Mutations in a minibinder against an archaeal GRAM domain-containing protein

The site on this archaeal GRAM domain-containing protein mixes aromatic side chains with lysines, arginines and a glutamate. A binder has to cover nonpolar surface without stripping water from charges it cannot pair. All structures here are computed, and each mutation's effect is inferred from them rather than measured.

Target sequence: MKRVLPKGERLIMESWCKYIGGHSKLKERASGFLLLTNKRIVFESLVGAPFSKRPEVTMDIPLYAVKEMKLLEPGFIRKSVLTIVYVSPKESSKEEPSFLVKDYEGWVNALNKIKLGGISLV

Starting 90-residue minibinder: SIDILRDFIRRYPLIIVYRTRRAGANIFRIYNSDGEQLSSYWAAADDDWDDDDEDEDGDYPRNGREFLRIVRELARRNGTRLRIIDEDDN

The two are predicted to dock like this:
């Protein structure tokens, strides 16, 4: 399905992922999609009944709130860990959600496109 | 929860499974012959993706390969015809 984004916003990267923790409001691990646009980072987790799930936005992080992004090379686990350090504008809380993603090089390229100061690639 | 799939399959002489690949995921949708969507299942496209995640009832498939194996077996046992159609985004 084609995504509808606000005018002036474009999708830079989208990837199946697993949220593995680090957000004070989302204690449980969850699978879904991690999206990067020119304005924000969005996590859509799968919600609903068994065999009837659908993606639903559960994290929406504007890029201006991001303090650091850490992307680990895949090691023996064969997946990269992407951690987004940000300060929630609404709660004024520092959050550090972490996501497992498979396409390390795709995420390196995507993060380089947004040209944010302070992005760390580990 | 496999009981949900079994009940759907039991009702129909034919089911159609569409597989769509998107952003590193496989999305499986099951339809009856009237075009009604009966079910959906979402998994990483890579079958060796982390499959040690606990699901809600323990018999929930951990990946797309396991999902299809279950659907094929249920259809075979019930005598339901099964069609699998691939619709790639790429």
């Amino acid at each position: 399905m084609k995504r509808v984004l606000p005018k002036g916003e474009r999708l830079i990267m989208e990837s199946w992922c697993k949220y593995i923790g680090g957000h004070s409001k989302l204690k449980e691990r969850a699978s879904g999609f991690l999206l990067l646009t020119n304005k924000r980072i969005v996590f859509e987790s799968l919600v609903g009944a068994p065999f009837s799930k659908r993606p639903e936005v559960t994290m929406d992080i504007p890029l201006y709130a991001v303090k650091e992004m850490k992307l680990l090379e895949p090691g023996f686990i064969r997946k990269s860990v992407l951690t987004i350090v940000y300060v929630s504008p609404k709660e004024s809380s520092k959050e550090e959600p972490s996501f497992l993603v498979k396409d390390y090089e795709g995420w390196v390229n995507a993060l380089n496109k947004i040209k944010l100061g302070g992005i760390s690639l580990v | 929860s496999i009981d949900i799939l079994r009940d759907f399959i039991r009702r129909y002489p034919l089911i159609i499974v569409y597989r769509t690949r998107r952003a590193g995921a496989n999305i499986f949708r099951i339809y009856n012959s009237d075009g009604e969507q009966l079910s959906s299942y979402w998994a990483a496209a890579d079958d060796d993706w982390d499959d040690d995640d606990e699901d809600e009832d323990g018999d929930y498939p951990r990946n797309g390969r396991e999902f299809l194996r279950i659907v094929r077996e249920l259809a075979r046992r019930n005598g339901t015809r099964l069609r699998i159609i691939d619709e790639d985004d790429n």

In the starting model, the binder's third strand hydrogen-bonds to the target loop spanning Phe51 to Lys53. Binder Ala23, Ala25 and Trp42 cover the target's Trp16 and Phe33, while an acidic binder loop reaches target Lys18 and Lys102. Each round mutates the running best, initially this design.

In round 1, I4A+A44L+D48E is predicted to reduce affinity sharply. Helix residue 4 loses its faint contact with target Pro50, Leu44 only grazes target Trp16, and loop residue 48 remains peripheral. Binder Ser39 and Ser40 lose their hydrogen bonds to the target backbone, a plausible cost that cannot be assigned to one mutation.

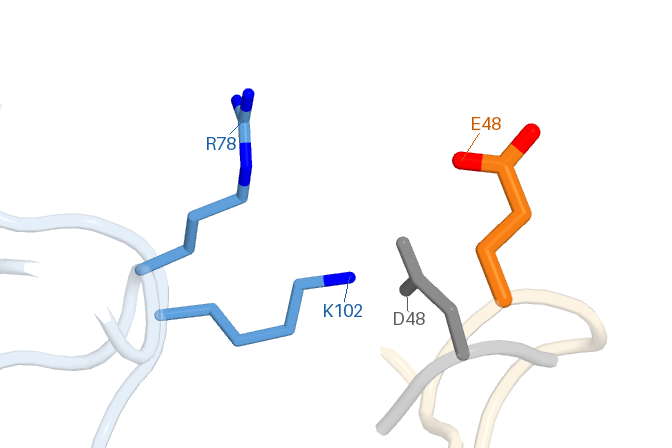
D48E near target Arg78 and Lys102, with the old side chain gray, the new one orange and target residues blue. In every panel, a dashed line is a polar contact in that particular model; a bond that most other predictions lack is treated as absent in the text.

With W49F applied in round 2, predicted binding is enhanced, and this becomes the running best. Like the tryptophan, loop residue Phe49 sits against the target's Trp16, Cys17, Lys79, Leu100, Val101 and Lys102. Binder Asp50 gains a hydrogen bond to target Trp16, suggesting that the smaller ring lets the loop settle more closely.

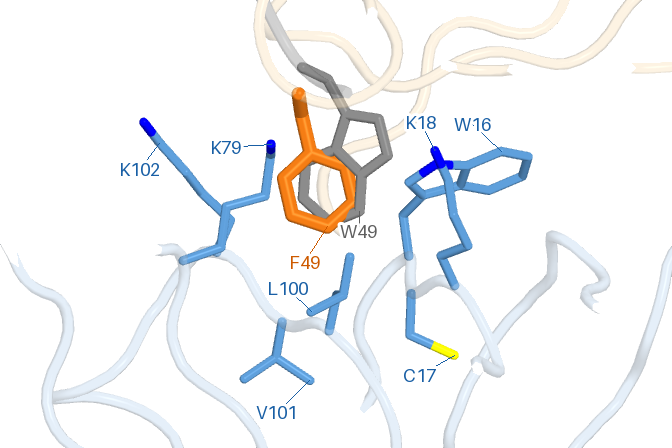
W49F among target Trp16, Cys17, Lys79, Leu100, Val101 and Lys102.

Under A23L+D53E+F67H in round 3, modelled binding is much worse. Leu23 loses the backbone hydrogen bond that alanine makes with target Trp16, Glu53 leaves the target, and His67 stays against target Phe51. The binder repositions, and its Ser39 and Ser40 lose their bonds to the target backbone.

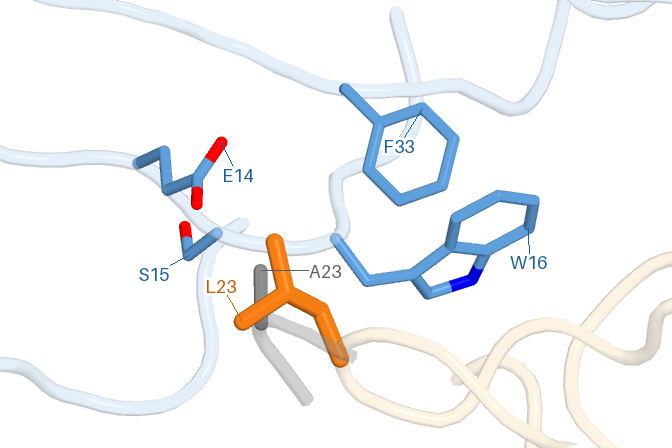
A23L beside target Glu14, Ser15, Trp16 and Phe33.

In round 4, the S40G variant is predicted to perform far worse than the running best. Ser40 bonds to the backbone of target Phe51 and Lys53, whereas glycine only brushes that loop. Glycine lacks the hydroxyl and is a poor strand former, which may explain why even the backbone pairing disappears.

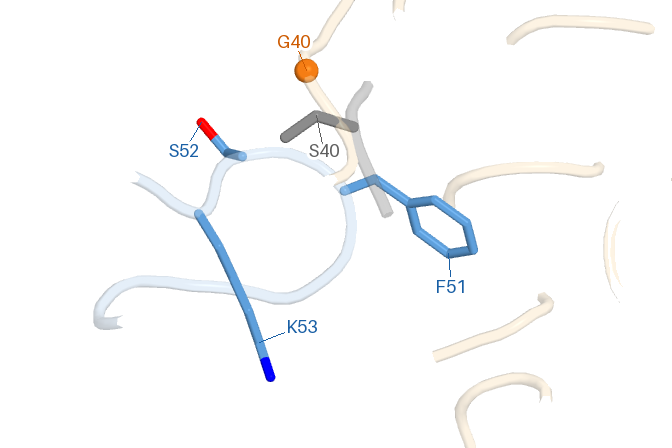
S40G beside target Phe51, Ser52 and Lys53.

With I4F+F49L+N90T in round 5, the binder is expected to grip the target far worse. Phe4 adds contact with target Phe51, and terminal residue 90 remains unengaged. Leu49 leaves the patch that Phe49 fills, and binder Asp46 and Asp50 lose their polar contacts. The patch may need a flat ring, though the leucine is not tested alone.

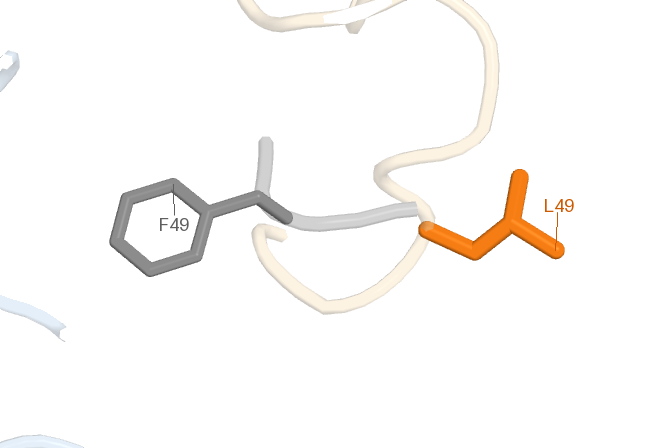
F49L, with the earlier binder laid onto the new pose.

Round 6's D3E+D50N+D55E is predicted to reduce affinity greatly. Binder positions 3 and 55 make no lasting target contact before or after. Asn50 loses the hydrogen bond to target Trp16 and merely skims Lys18, making it the likeliest cause.

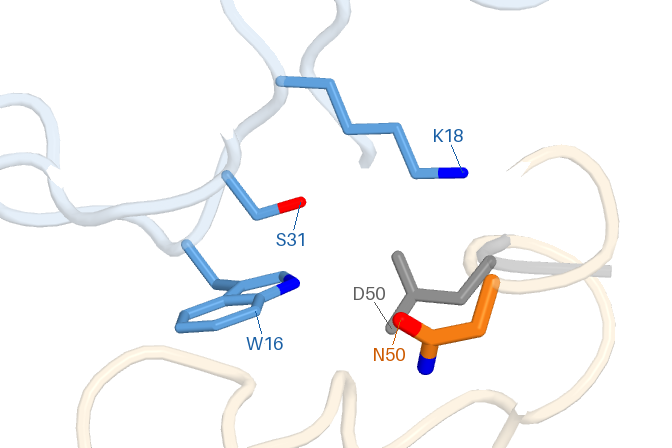
D50N near target Trp16, Lys18 and Ser31.

With D50S alone in round 7, computed binding is greatly reduced. Serine also fails to bond to target Trp16, and binder Phe49 loses contact with target Cys17. A carboxylate seems to suit this position, as a strong hydrogen-bond acceptor among target lysines.

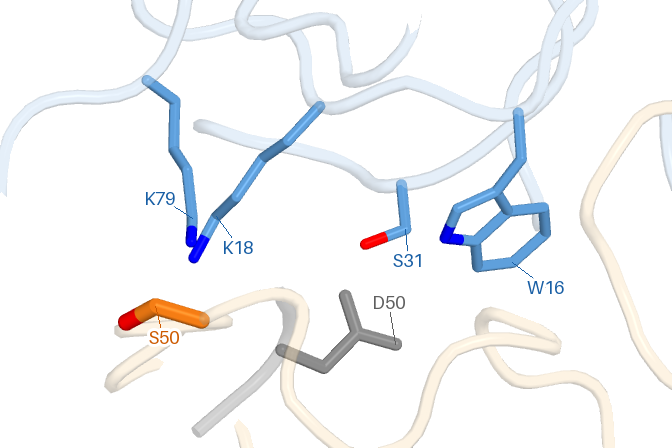
D50S near target Trp16, Lys18, Ser31 and Lys79.

Under S39T+D46F+D53E in round 8, predicted binding is much worse. Thr39 bonds to target Ser52 instead of the Phe51 backbone, and binder Ser40 loses its pairing with Phe51. Phe46 cannot replace the salt bridge to target Lys102, and Glu53 makes no lasting contact. Either the strand or the loop changes could be responsible.

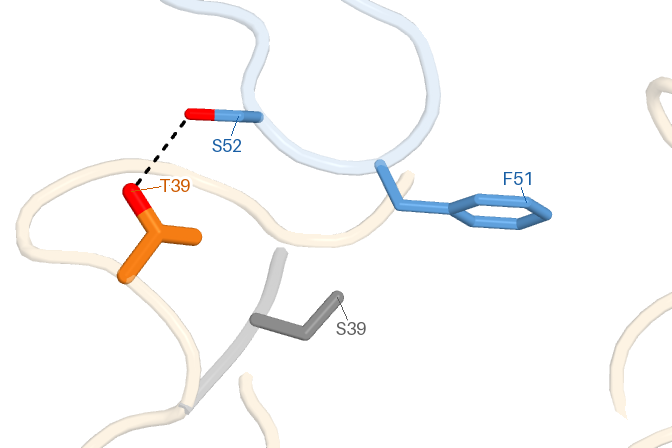
S39T beside target Phe51 and Ser52, with the earlier binder laid onto the new pose.

In round 9, the A44L variant performs far worse than the running best in the prediction. Ala44, on the third strand, rests against target Trp16, but leucine loses that contact. The binder moves, breaking the bonds from its Ser39 and Ser40 to the target. The larger side chain apparently fits poorly, which could also account for round 1.

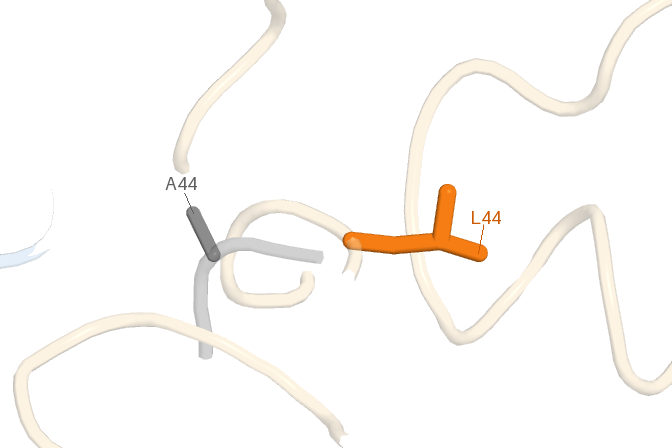
A44L, with the earlier binder laid onto the new pose.

With A23L alone in round 10, the binder is predicted to grip the target far worse, and the model finds no reliable placement for it. Ala23 lies against target Glu14 and Phe33 while its backbone bonds to Trp16. Together with round 3, this suggests that leucine is too bulky for so close an approach.

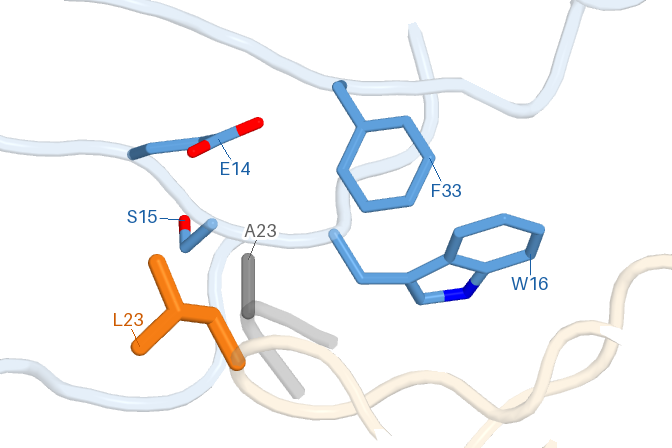
A23L with target Glu14, Ser15, Trp16 and Phe33.

Round 11's I4M+W42F+A43G is predicted to reduce affinity. Phe42 still meets target Trp16, Phe33, Leu46 and Pro55, but lacks the indole NH and loses the hydrogen bond to the Lys53 backbone. Met4 leaves target Pro50, and Gly43 may loosen the strand. Their separate effects are unresolved.

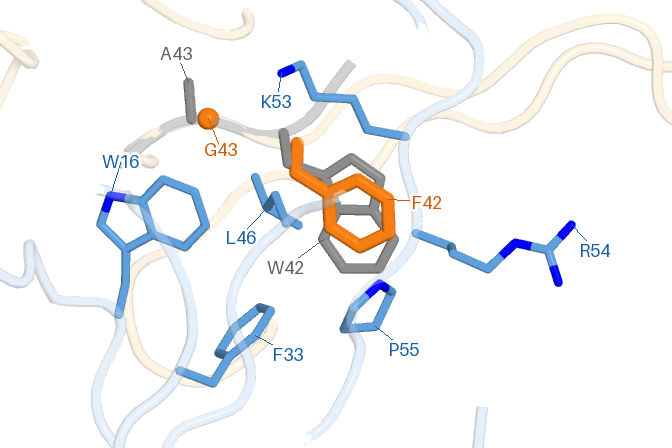
W42F and A43G near target Trp16, Phe33, Leu46, Lys53 and Pro55.

With D89A applied in round 12, predicted binding is about maintained, and the mutation is not kept. Alanine gives up Asp89's packing and hydrogen bond with target Met1. This contact between chain ends appears dispensable.

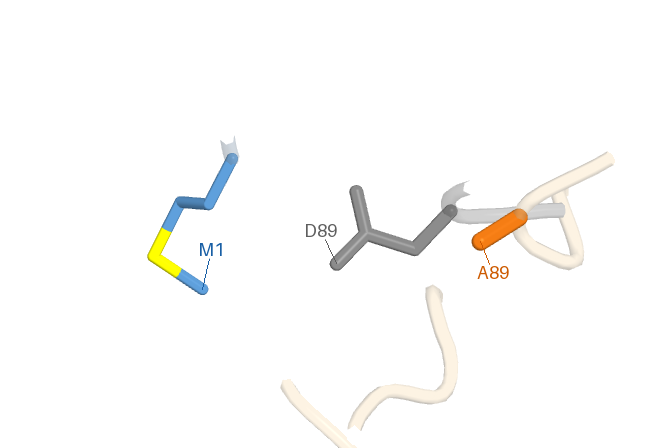
D89A near target Met1.

Under I2M+D48E+F67M in round 13, modelled binding is much worse. Met2 gains contact with target Phe51, and Glu48 forms a salt bridge with target Lys102. However, Met67 in the second helix mostly withdraws from Phe51, and binder Ser39, Ser40 and Tyr41 lose contacts with it too. The gains apparently cannot offset this disruption.

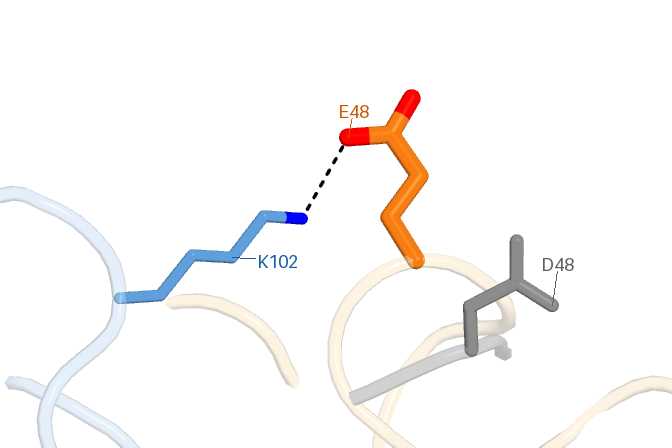
D48E beside target Lys102, with the earlier binder laid onto the new pose.

In round 14, the S40Y+A44W+E56L variant is expected to perform worse than the running best. Tyr40 lies against target Phe51 but loses serine's hydrogen bonds, Trp44 only grazes target Trp16, and Leu56 stays clear of the target. The contacts do not explain why this costs less than S40G or A44L alone.

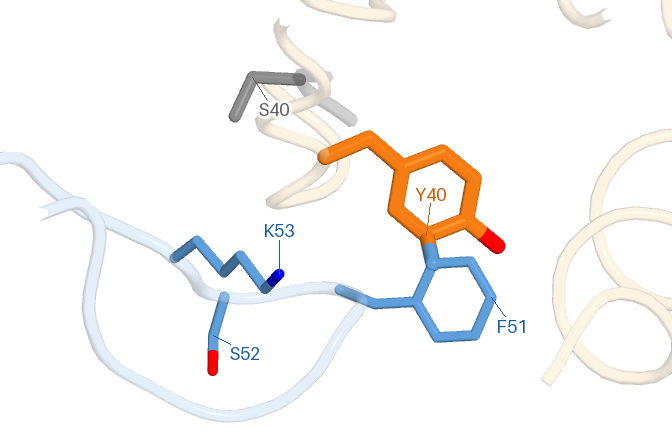
S40Y beside target Phe51, Ser52 and Lys53.

With A43P+D50L+D55I in round 15, the predicted grip is far worse, and no dependable binding arrangement emerges. Proline removes a backbone NH from the third strand, leucine cannot make Asp50's hydrogen bond to target Trp16, and Ile55 removes another loop charge. Any of these could contribute.

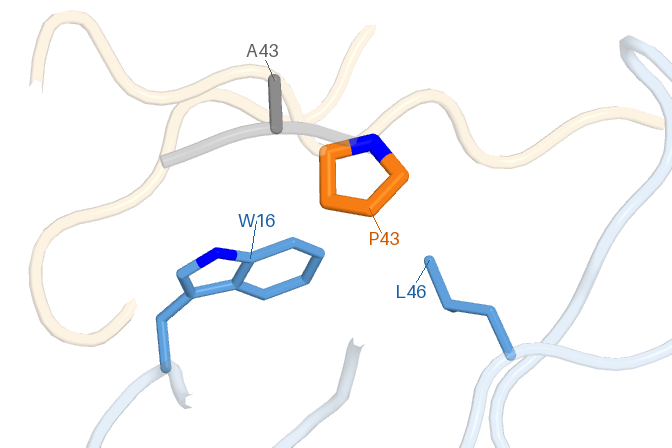
A43P near target Trp16 and Leu46, with the variant laid onto the earlier design's pose.

Round 16's S1A+R22H+D55E is predicted to enhance affinity and becomes the running best. On the first strand, Arg22 forms a salt bridge with target Glu14 but sits near the like-charged target Arg3. His22 hydrogen-bonds to Glu14, adds contact with target Phe33 and probably relieves the repulsion. Ala1 touches the target only lightly and Glu55 has no lasting contact, so histidine is the likeliest contributor, although it is not isolated.

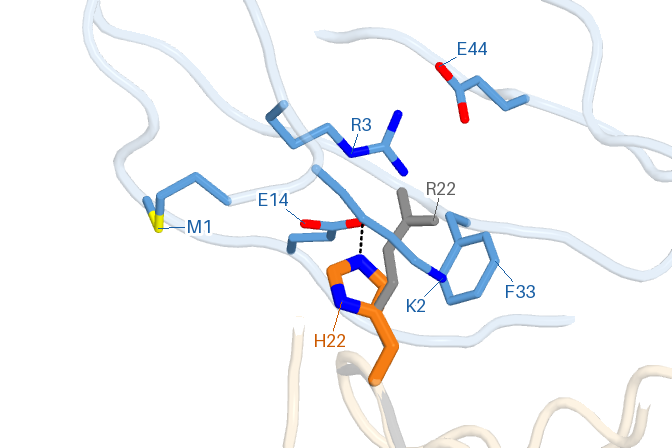
R22H near target Met1, Arg3, Glu14 and Phe33.

With S33P applied in round 17, computed binding is about maintained, and the mutation is not kept. Neither residue at this loop position engages the target. Binder Phe49 gains a backbone hydrogen bond to target Lys79, without evident benefit.

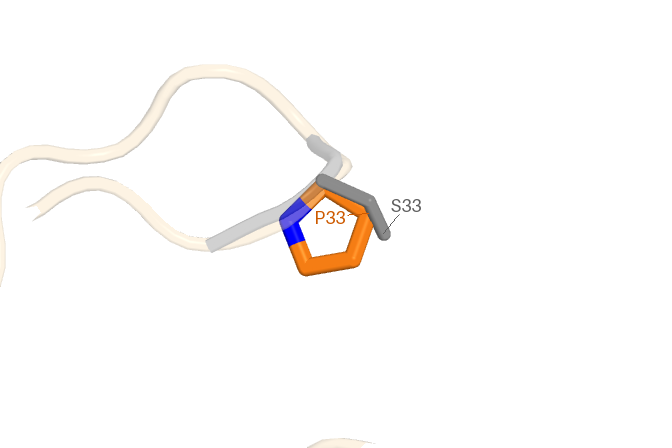
S33P in a binder loop.

Under A25V+W42F+A43F in round 18, predicted binding is much worse. Val25 retains contact with target Trp16 and Phe33, but Phe42 loses both Trp16 and the bond to the Lys53 backbone, while Phe43 is unengaged. Binder Ala23 also loses its bond to Trp16, perhaps because added bulk pushes the surfaces apart.

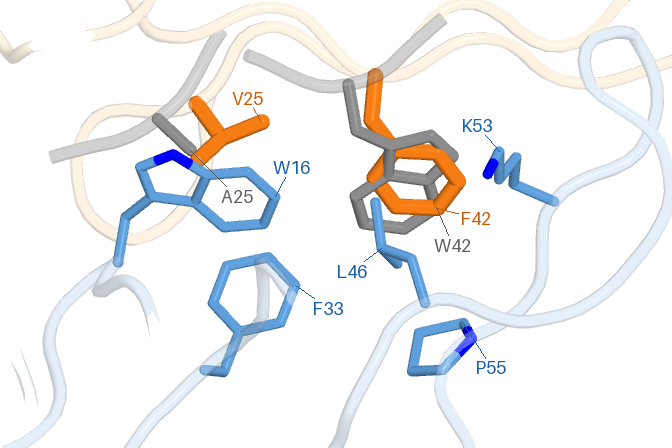
W42F and A25V near target Trp16, Phe33, Leu46, Lys53 and Pro55.

In round 19, the I2V+Y41M+N90W variant is predicted to perform far worse than the running best. Met41 trades tyrosine's contact with target Phe51 for Met1 and Pro55, and Val2 also leaves Phe51. Trp90 engages the target's N-terminus, but binder Trp42 loses target Trp16. Gains at the edge seem not to repay losses at the center.

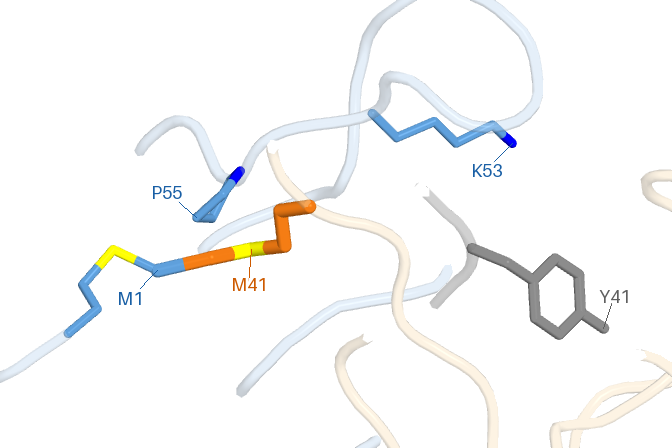
Y41M near target Met1, Lys53 and Pro55, with the earlier binder laid onto the new pose.

The best design overall carries W49F and S1A+R22H+D55E, and is predicted to bind better than the start, with a confidently modelled interface.

Its sequence: AIDILRDFIRRYPLIIVYRTRHAGANIFRIYNSDGEQLSSYWAAADDDFDDDDEEEDGDYPRNGREFLRIVRELARRNGTRLRIIDEDDN

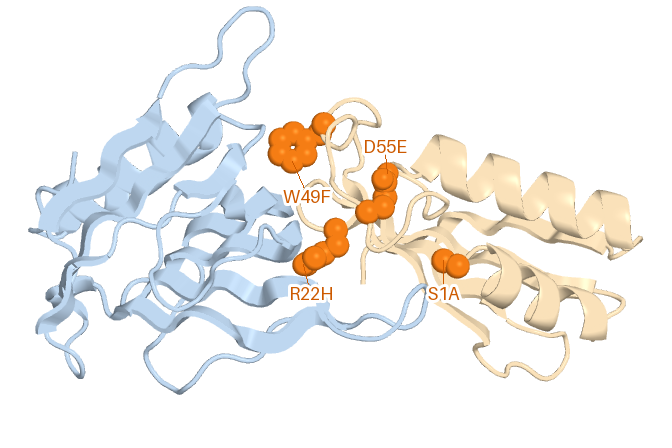
The whole complex, with the target pale blue, the binder pale orange and the side chains that differ from the start as orange spheres.

The predictions favor a close fit over the target's Trp16 and Phe33, with small alanines at binder positions 23 and 44 and probably at 25. At position 49, phenylalanine is preferred to tryptophan for the patch around target Leu100 and Val101. Asp50 supplies a hydrogen bond to target Trp16, and Ser40 secures the target's Phe51 to Lys53 loop.

Evidence from combined mutations also favors Trp42 for its ring and NH, Tyr41 and Phe67 around target Phe51, Asp46 opposite target Lys102, and histidine over arginine at position 22, near target Glu14 and Arg3. The changes to avoid are bulk at the alanine sites, loss of the Asp50 carboxylate, and substitutions that break the third strand's hydrogen bonds to the target, even when they add contacts elsewhere.